# Nanobody recognition of a DUF309 protein

The target is a DUF309 domain-containing protein from Planctomycetota, and the sequence shown may be a single domain of it. The binder is a nanobody with three variable loops, CDR1 to CDR3. Both chains are numbered sequentially, without antibody-specific numbering.

Target sequence: MPEDPRYLHGISLFNEQYFFDAHDSWEDLWADTRDGDRQFYQALINAAVALYHWRNDNKKGARHVYSYFTERAPRYPSWHHGLNLGKLRDEMAALFARLEADVFEAAAVPKLETEGLEIPEAKPHEEM

Starting nanobody: EVQLVESGGGLVQPGGSLRLSCTASGMSRGILEMGWYRQAPGNQRELAATIDFGGITNYADSVKGRFTISRDKNTVYLQMNSLKPEDTAVYYCHLRLRVRIRESADYWGQGTQVTVSS

Structure prediction before any mutation:
């Protein structure tokens, strides 16, 4: 089964660090999801939102949203929908262990590893 | 142009409830945060409740447990329960909108009066 374009586009946006746009694409998919993957998409949204908050100097918000990621992501296998969630979990944990002491560094942000997916070009919304 | 349309204010007895709503229009996307600020006579405008694009809420200590903020797309709601006379204020809808990747703008509604009086 091909994956939903919104799932794939969110991955591309996340990897280009367009975290708001990644969340937006995945939230649209999440809203239409009624099965067990609803919380999987929510976990990805949580990762994007946590990183957005940290980048915008809101460490309290970042910590809060990251806690939702840690609650949801472990419910799924390490590889799920062609995405290495296990790697994401490990890298997010390492990164957020430094939240209180460090400033946001774009070079330290995880890249989503995928297998068997055709990832589209990231096309963030440029505004009105 | 961006517009905020508020509704739901009014007069209510202590212990009562009101539900405020605010709908943003004039943009397609880019809502970073929506919420409600309030201003009582003689006071500065203060945060009552906000909700960001990730669903993270923030409440003033004075309303925690009594007010609940929620959002459905471009509309934000404030459910106000167990209202007290000190909740009497003009409630302003607030929108923070992303205009560019690293740039935002703030928009305010015209305000709706909430009066809690016996």
């Amino acid at each position: 089964m091909p994956e939903d374009p919104r799932y794939l586009h969110g991955i591309s946006l996340f990897n280009e660090q367009y975290f708001f746009d990644a969340h937006d694409s995945w939230e649209d998919l999440w809203a239409d999801t009624r099965d067990g993957d609803r919380q999987f998409y929510q976990a990805l949204i949580n990762a994007a939102v946590a990183l957005y908050h940290w980048r915008n100097d809101n460490k309290k918000g970042a910590r809060h949203v990251y806690s939702y990621f840690t609650e949801r992501a472990p419910r799924y296998p390490s590889w799920h929908h062609g995405l290495n969630l296990g790697k994401l979990r490990d890298e997010m944990a390492a990164l957020f262990a430094r939240l209180e002491a460090d400033v946001f560094e774009a070079a330290a942000v995880p890249k989503l590893e995928t297998e068997g997916l055709e990832i589209p070009e990231a096309k963030p919304h440029e505004e009105m | 142009e961006v517009q905020l349309v508020e509704s739901g204010g009014g007069l209510v007895q202590p212990g009562g409830s009101l539900r405020l709503s605010c709908t943003a229009s004039g943009m397609s996307r880019g809502i970073l945060e929506m919420g409600w600020y309030r201003q009582a006579p003689g006071n500065q405008r203060e945060l009552a409740a906000t909700i960001d694009f990730g669903g993270i809420t923030n409440y003033a200590d004075s309303v925690k447990g009594r007010f609940t903020i929620s959002r459905d797309k471009n509309t934000v709601y404030l459910q106000m329960n167990s209202l007290k006379p000190e909740d009497t204020a003009v409630y302003y809808c607030h929108l923070r909108l992303r205009v560019r990747i690293r740039e935002s703008a703030d928009y305010w509604g015209q305000g709706t009066q909430v009066t809690v009086s016996s």

The site on the target combines helical stretches, within Glu16 to Glu27 and Val49 to Val65, with loop residues Gln17, Tyr18, Asn58 and Pro124 to Met128.

Every structure and change in binding described here is computed from modelled interfaces, and none is measured. Each trial alters the incumbent, the leading nanobody at that point, and is compared with it. The first incumbent is the starting nanobody, which the model cannot place reliably on the target.

## Trial 1: p.Asp52His and p.Arg102Tyr

Histidine at CDR2 position 52 and tyrosine at CDR3 position 102 leave computed binding essentially unchanged. Two charged side chains become rings, but the placement remains uncertain, so no contacts can be assigned. The starting nanobody stays.

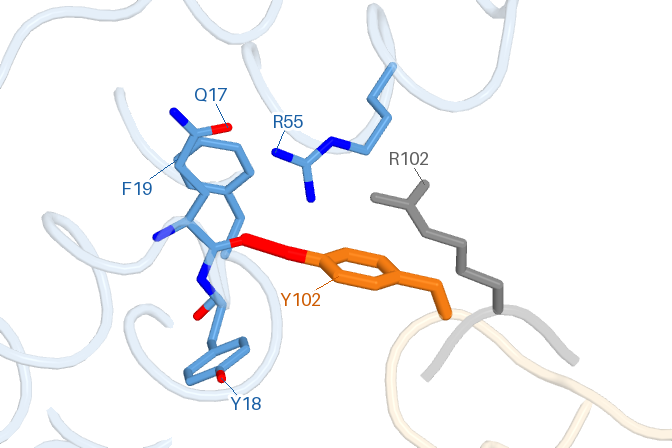
The p.Arg102Tyr substitution, old side chain gray and new one orange, with target Gln17, Tyr18, Phe19 and Arg55 in blue. Each close-up shows one of several predicted models, with close polar atoms joined by dashes; the discussion ignores those that don't recur across predictions.

## Trial 2: p.Ser28Asn and p.Arg102Val

With asparagine at CDR1 position 28 and valine at 102, computed binding goes down. A hydroxyl becomes an amide and a long cation becomes a short hydrophobe. Neither design has a dependable orientation, leaving the loss unexplained.

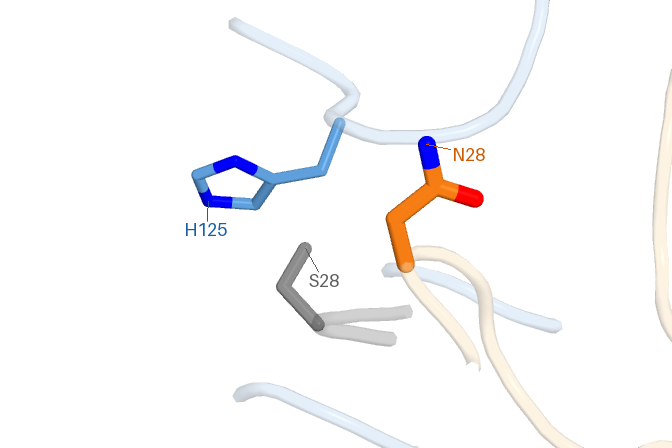
Close-up of p.Ser28Asn with target His125.

## Trial 3: p.Ser28Phe and p.Leu97Val

Phenylalanine at 28 and valine at CDR3 position 97 are predicted to weaken binding. One adds an aromatic ring and the other shortens an aliphatic side chain, but there is still no trustworthy interface in which to judge either.

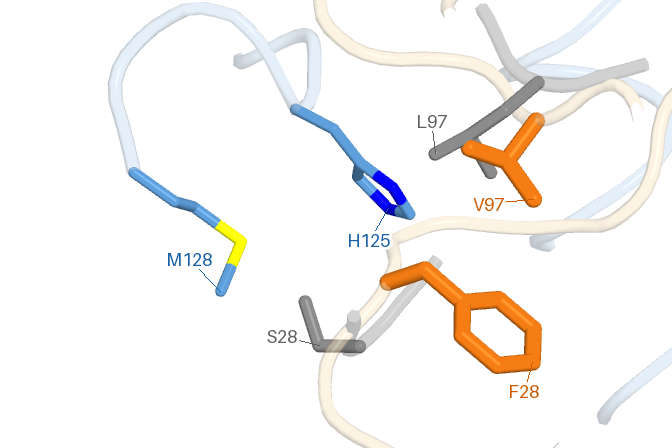
The p.Ser28Phe and p.Leu97Val substitutions with target His125 and Met128.

## Trial 4: p.Ser28Val, p.Ile101Val and p.Arg102Asp

Valines at 28 and 101, together with aspartate at 102, come out about level with the incumbent in the prediction. Even with a charge reversed in CDR3, the nanobody's position stays unresolved, and the substitutions are dropped.

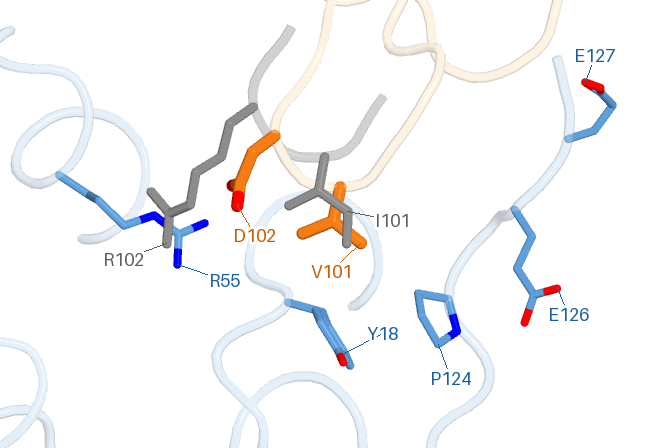
The p.Ile101Val and p.Arg102Asp substitutions with target Tyr18, Arg55, Pro124 and Glu126.

## Trial 5: p.Asp52His and p.Asn58Glu

Histidine at 52 and glutamate at 58, both in CDR2, are predicted to stabilize the complex. This variant becomes the incumbent, and it has a defined interface. The binder's His52 rests against target His53, while its Glu58 has no persistent partner.

Ring-to-ring contact may suit this spot better than a carboxylate does. However, His52 brought no gain alongside Tyr102 in trial 1, so it cannot take the credit alone.

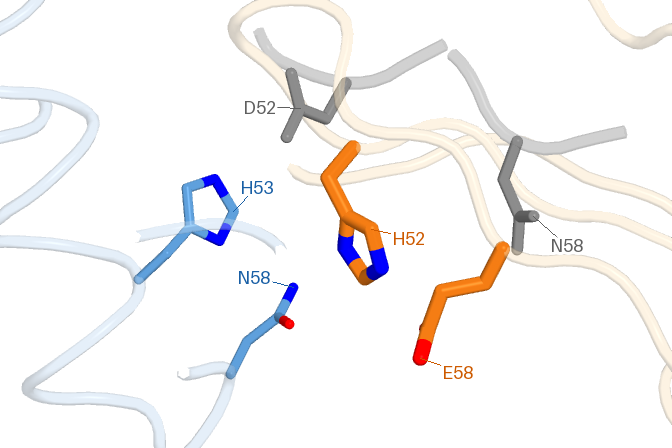
The p.Asp52His and p.Asn58Glu substitutions with the target's His53 and Asn58.

## Trial 6: p.Gly30Phe, p.Phe53Val and p.Arg102Trp

Computed binding goes down sharply with phenylalanine at 30, valine at 53 and tryptophan at 102. In the incumbent, Gly30 only grazes target Phe20, and Arg102 lies near the like-charged target Arg55. The binder's Phe53 nestles among target Phe20, His23, Val49 and Tyr52.

The variant has no reliable placement. Valine is probably too small for that largely aromatic patch, although the two added rings could also contribute.

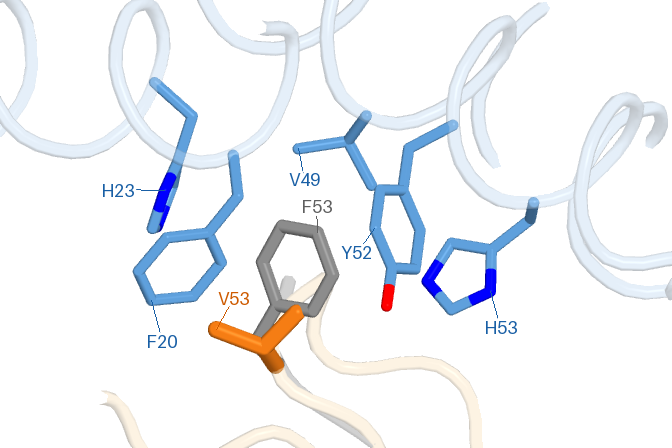
The p.Phe53Val substitution laid onto the earlier design's pose, with target Phe20, His23, Val49 and Tyr52.

## Trial 7: p.Phe53Asp and p.Arg102Phe

Aspartate at 53 with phenylalanine at 102 is predicted to destabilize the complex severely. The model can no longer orient the nanobody. A carboxylate facing target Phe20 and Tyr52 would give up both ring contact and hydration, a cost that may outweigh any relief of repulsion near target Arg55.

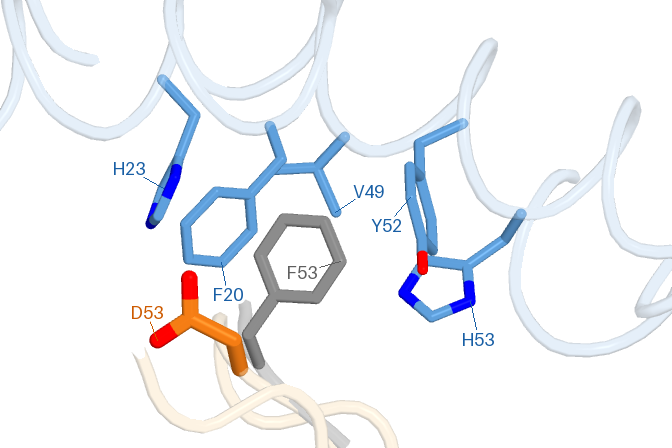
The p.Phe53Asp substitution laid onto the earlier design's pose, with target Phe20, His23, Val49 and Tyr52.

## Trial 8: p.Leu32Glu, p.Ile56Leu and p.Arg98Thr

Glutamate at 32, leucine at 56 and threonine at 98 come out far behind in the prediction. The incumbent's Leu32 and Arg98 both lean on target Phe20, and Arg98 forms a salt bridge with target Asp21. Its Ile56 covers target His53, Gly61 and Val65.

The defined interface disappears. Likely causes are the new charge beside a nonpolar ring and the loss of the salt bridge, though the three substitutions are not separated.

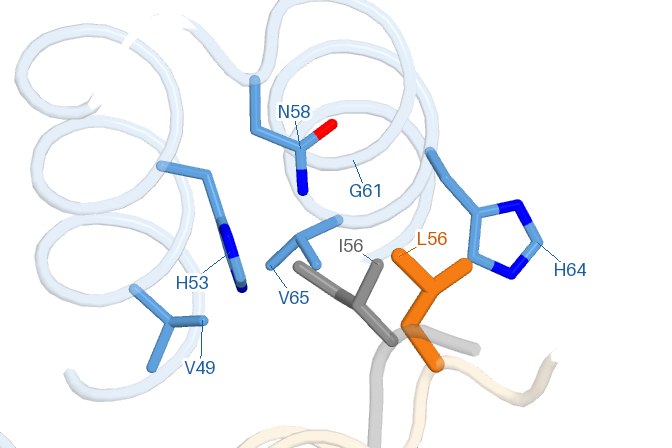
Close-up of p.Ile56Leu with target His53, Gly61, His64 and Val65.

## Trial 9: p.Ser28Thr and p.Ile101Phe

Threonine at 28 and phenylalanine at 101 are predicted to weaken binding. The incumbent's Ser28 has no lasting target contact, whereas its Ile101 fits against target Tyr18, Pro124 and Glu126. The variant's orientation is uncertain, perhaps because a rigid ring is too bulky between those target loops.

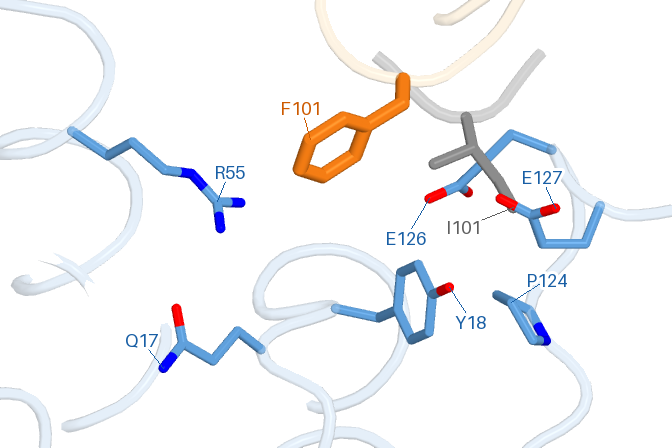
Close-up of p.Ile101Phe with target Tyr18, Pro124 and Glu126.

## Trial 10: p.Gly30Tyr, p.Ile56Leu and p.Ile101Val

With tyrosine at 30, leucine at 56 and valine at 101, computed binding goes up markedly. All three pass into the new incumbent.

Where Gly30 only brushed target Phe20, Tyr30 lies against both Phe20 and His125 of the target, linking a helix to the C-terminal loop. Leu56 keeps the partners that isoleucine had. Val101 retains target Tyr18 and Pro124 but leaves Glu126.

Elsewhere, the binder's Glu58 gains a hydrogen bond to target Asn58. Its Arg102 gains contact with target Tyr18 and a hydrogen bond to the backbone of target Glu16, while its Phe53 loses touch with target Val49. The added aromatic surface is an attractive explanation, but no variant isolates it.

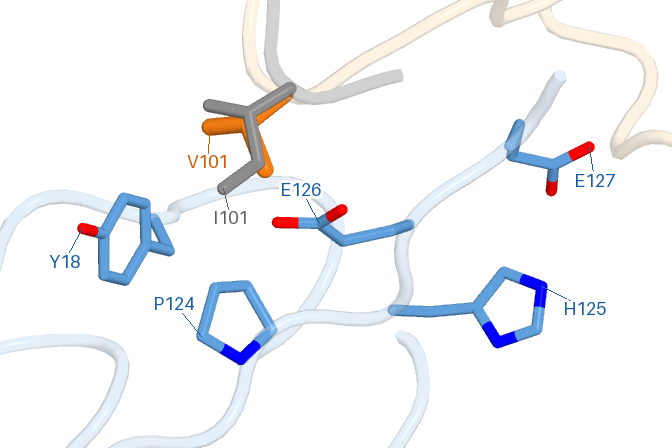
Close-up of p.Ile101Val with target Tyr18, Pro124 and Glu126.

## Trial 11: p.Glu58Arg and p.Tyr59Lys

Arginine at 58 and lysine at 59 are predicted to destabilize the complex greatly. The incumbent's Glu58 hydrogen-bonds to target Asn58, and its Tyr59 skims target Lys60. The variant has no settled placement, plausibly because it removes a hydrogen-bond acceptor and brings positive charges toward that lysine.

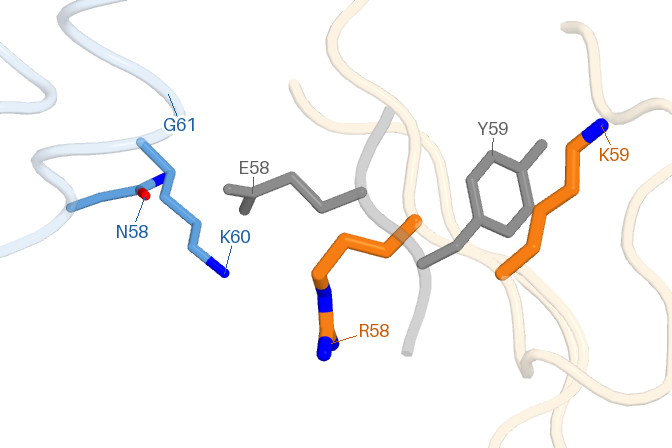
The p.Glu58Arg and p.Tyr59Lys substitutions with target Asn58, Lys60 and Gly61.

## Trial 12: p.Tyr30Asn and p.Phe53Trp

Asparagine at 30 with tryptophan at 53 falls far behind in the prediction. The interface remains defined, but Asn30 makes only glancing contact with target Phe20 and His125. Trp53 keeps target Phe20, His23 and Tyr52 and adds Val49, while the binder's Leu56 reaches target His64.

Added contacts therefore need not mean a better complex. Losing the ring at 30 may dominate, or tryptophan may fit less comfortably than its contacts suggest.

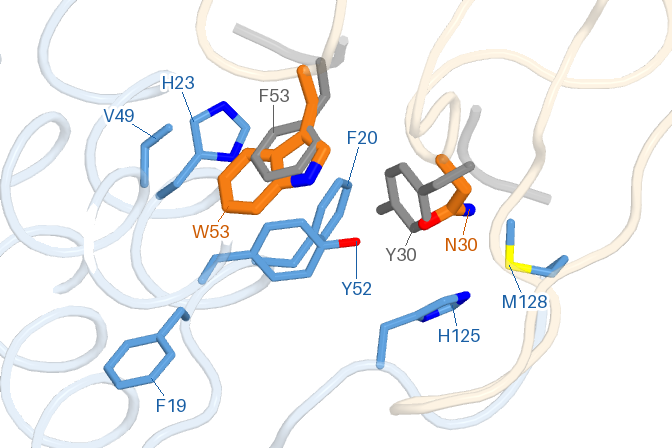
The p.Phe53Trp and p.Tyr30Asn substitutions with target Phe20, His23, Val49, Tyr52 and His125.

## Trial 13: p.Phe53Leu and p.Arg98Tyr

Leucine at 53 and tyrosine at 98 send computed binding steeply down. Both original side chains touch target Phe20. The incumbent's Arg98 also pairs with target Asp21 and hydrogen-bonds to the backbone of target His125. Tyrosine cannot supply that ion pair, and leucine lacks a flat ring, either of which could explain why the model loses the orientation.

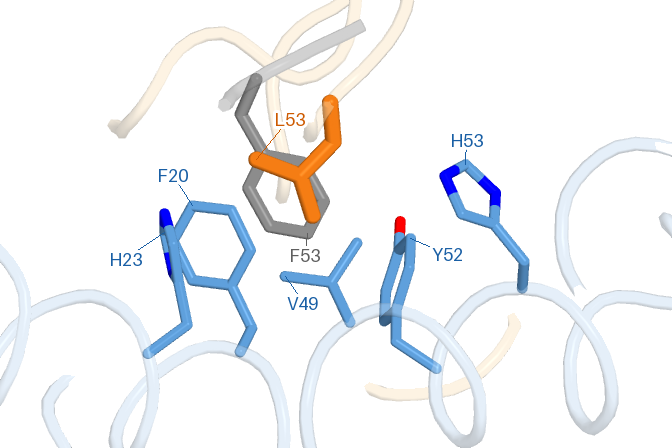
Close-up of p.Phe53Leu with target Phe20, His23 and Tyr52.

## Trial 14: p.Phe53Leu and p.Leu56Met

Leucine at 53 with methionine at 56 is predicted to weaken binding drastically. The placement is again unreliable, this time with the binder's Arg98 intact, which suggests that hydrophobicity alone is insufficient at 53. Flexible methionine may also fit target His53, Gly61 and Val65 less well than Leu56 does.

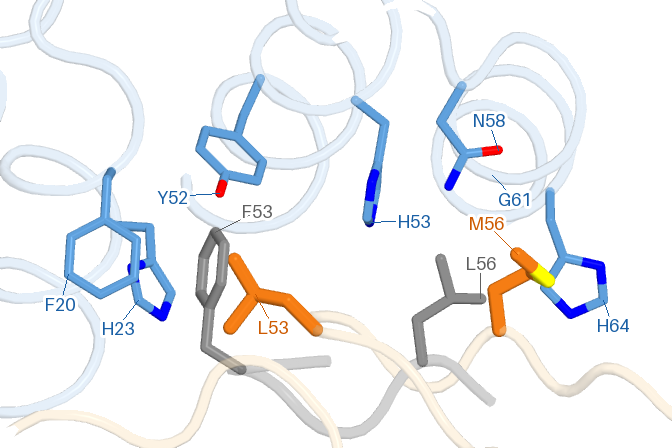
The p.Phe53Leu and p.Leu56Met substitutions with target Phe20, His23, Tyr52, His53 and Gly61.

## Trial 15: p.Arg29Asn, p.Gly54Ser and p.Val101Ile

Asparagine at 29, serine at 54 and isoleucine at 101 come out far behind in the prediction. The incumbent's Arg29 and Gly54 only lightly touch target Met128 and His23, respectively, and its Val101 sits against target Tyr18 and Pro124.

These contacts do not explain the loss of a defined interface, especially since an earlier incumbent accommodated Ile101. Glycine may allow a CDR2 backbone shape that serine disfavors.

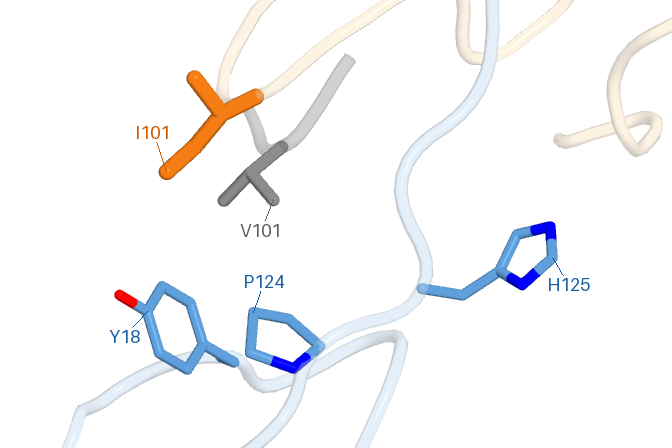
The p.Val101Ile substitution laid onto the earlier design's pose, with target Tyr18, Pro124 and His125.

## Trial 16: p.Ser28Ile and p.Arg102Tyr

Isoleucine at 28 and tyrosine at 102 are predicted to strengthen binding, and both are carried forward. Position 28 has no stable target contact before or after. Like the arginine it replaces, Tyr102 lies against target Tyr18 and Arg55 and hydrogen-bonds to the backbone of target Gln17. It gives up the bond to target Glu16 but removes the like-charge encounter with Arg55. The binder's Arg98 also settles against target His125.

An aromatic ring is a plausible partner for arginine, though Ile28 may help indirectly. Tyr102 was part of the unchanged result in trial 1, so any benefit probably depends on the surrounding interface.

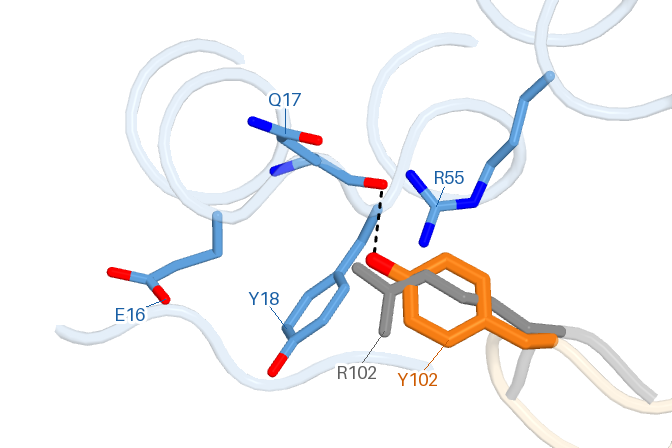
Close-up of p.Arg102Tyr with target Glu16, Gln17, Tyr18 and Arg55.

## Trial 17: p.Phe53Asn and p.Arg98Pro

Asparagine at 53 and proline at 98 are predicted to destabilize the complex heavily, and the incumbent stands. No dependable orientation remains. A small amide probably cannot replace the ring among target Phe20, His23 and Tyr52. Proline forfeits the salt bridge to target Asp21 and may also distort CDR3.

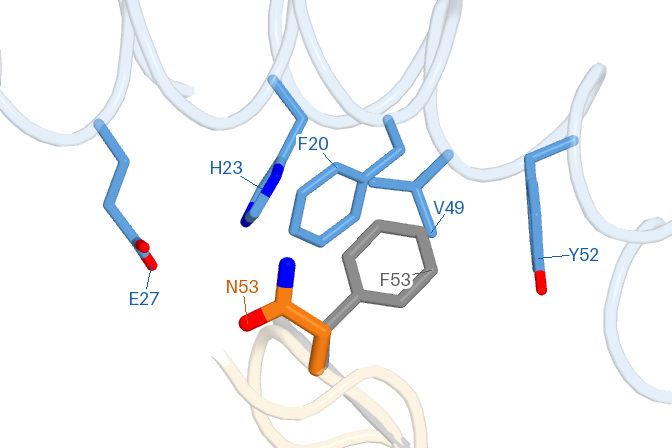
The p.Phe53Asn substitution laid onto the earlier design's pose, with target Phe20, His23 and Tyr52.

## The resulting nanobody

The best design overall comes from trial 16. It is far ahead of the start in the prediction, with a confidently modelled interface. It carries p.Ser28Ile, p.Gly30Tyr, p.Asp52His, p.Ile56Leu, p.Asn58Glu, p.Ile101Val and p.Arg102Tyr.

Final sequence: EVQLVESGGGLVQPGGSLRLSCTASGMIRYILEMGWYRQAPGNQRELAATIHFGGLTEYADSVKGRFTISRDKNTVYLQMNSLKPEDTAVYYCHLRLRVRVYESADYWGQGTQVTVSS

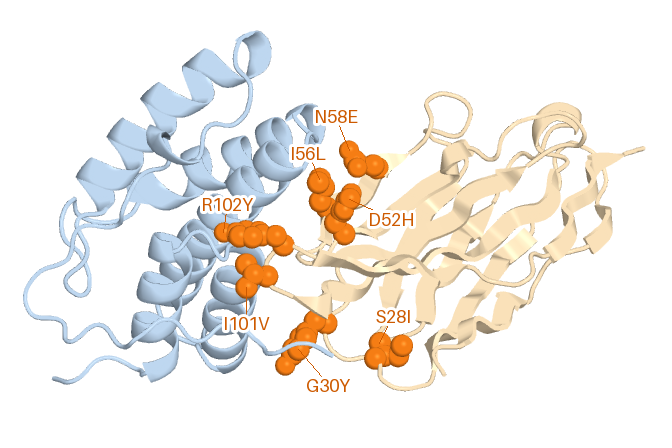
The whole final complex, with the target pale blue, the binder pale orange and side chains that differ from the start as orange spheres.

## What this target wants from a binder

The predictions favor enclosing target Phe20 with the binder's Tyr30, Leu32, Phe53 and Arg98. Phenylalanine is the favored residue at 53, where it also meets target His23 and Tyr52. Every variant replacing it falls far behind, though always with another substitution present. Arginine suits 98 because it combines nonpolar contact with a salt bridge to target Asp21. Tyrosine at 30 reaches target Met128 and hydrogen-bonds to target His125 in the final model, while the binder's Val99 forms a backbone hydrogen bond with Met128.

Around this core, the predictions favor histidine at 52 and a branched aliphatic residue at 56 against target His53, and glutamate at 58 to pair with target Asn58. In CDR3 they favor compact valine at 101 beside target Tyr18 and Pro124, and tyrosine at 102 against target Arg55.

They argue against small or polar replacements for the rings at 30 and 53, a carboxylate at 32, loss of Arg98 and a bulky ring at 101. They also discourage added positive charge near target Lys60, which already has the binder's framework Lys64 close by.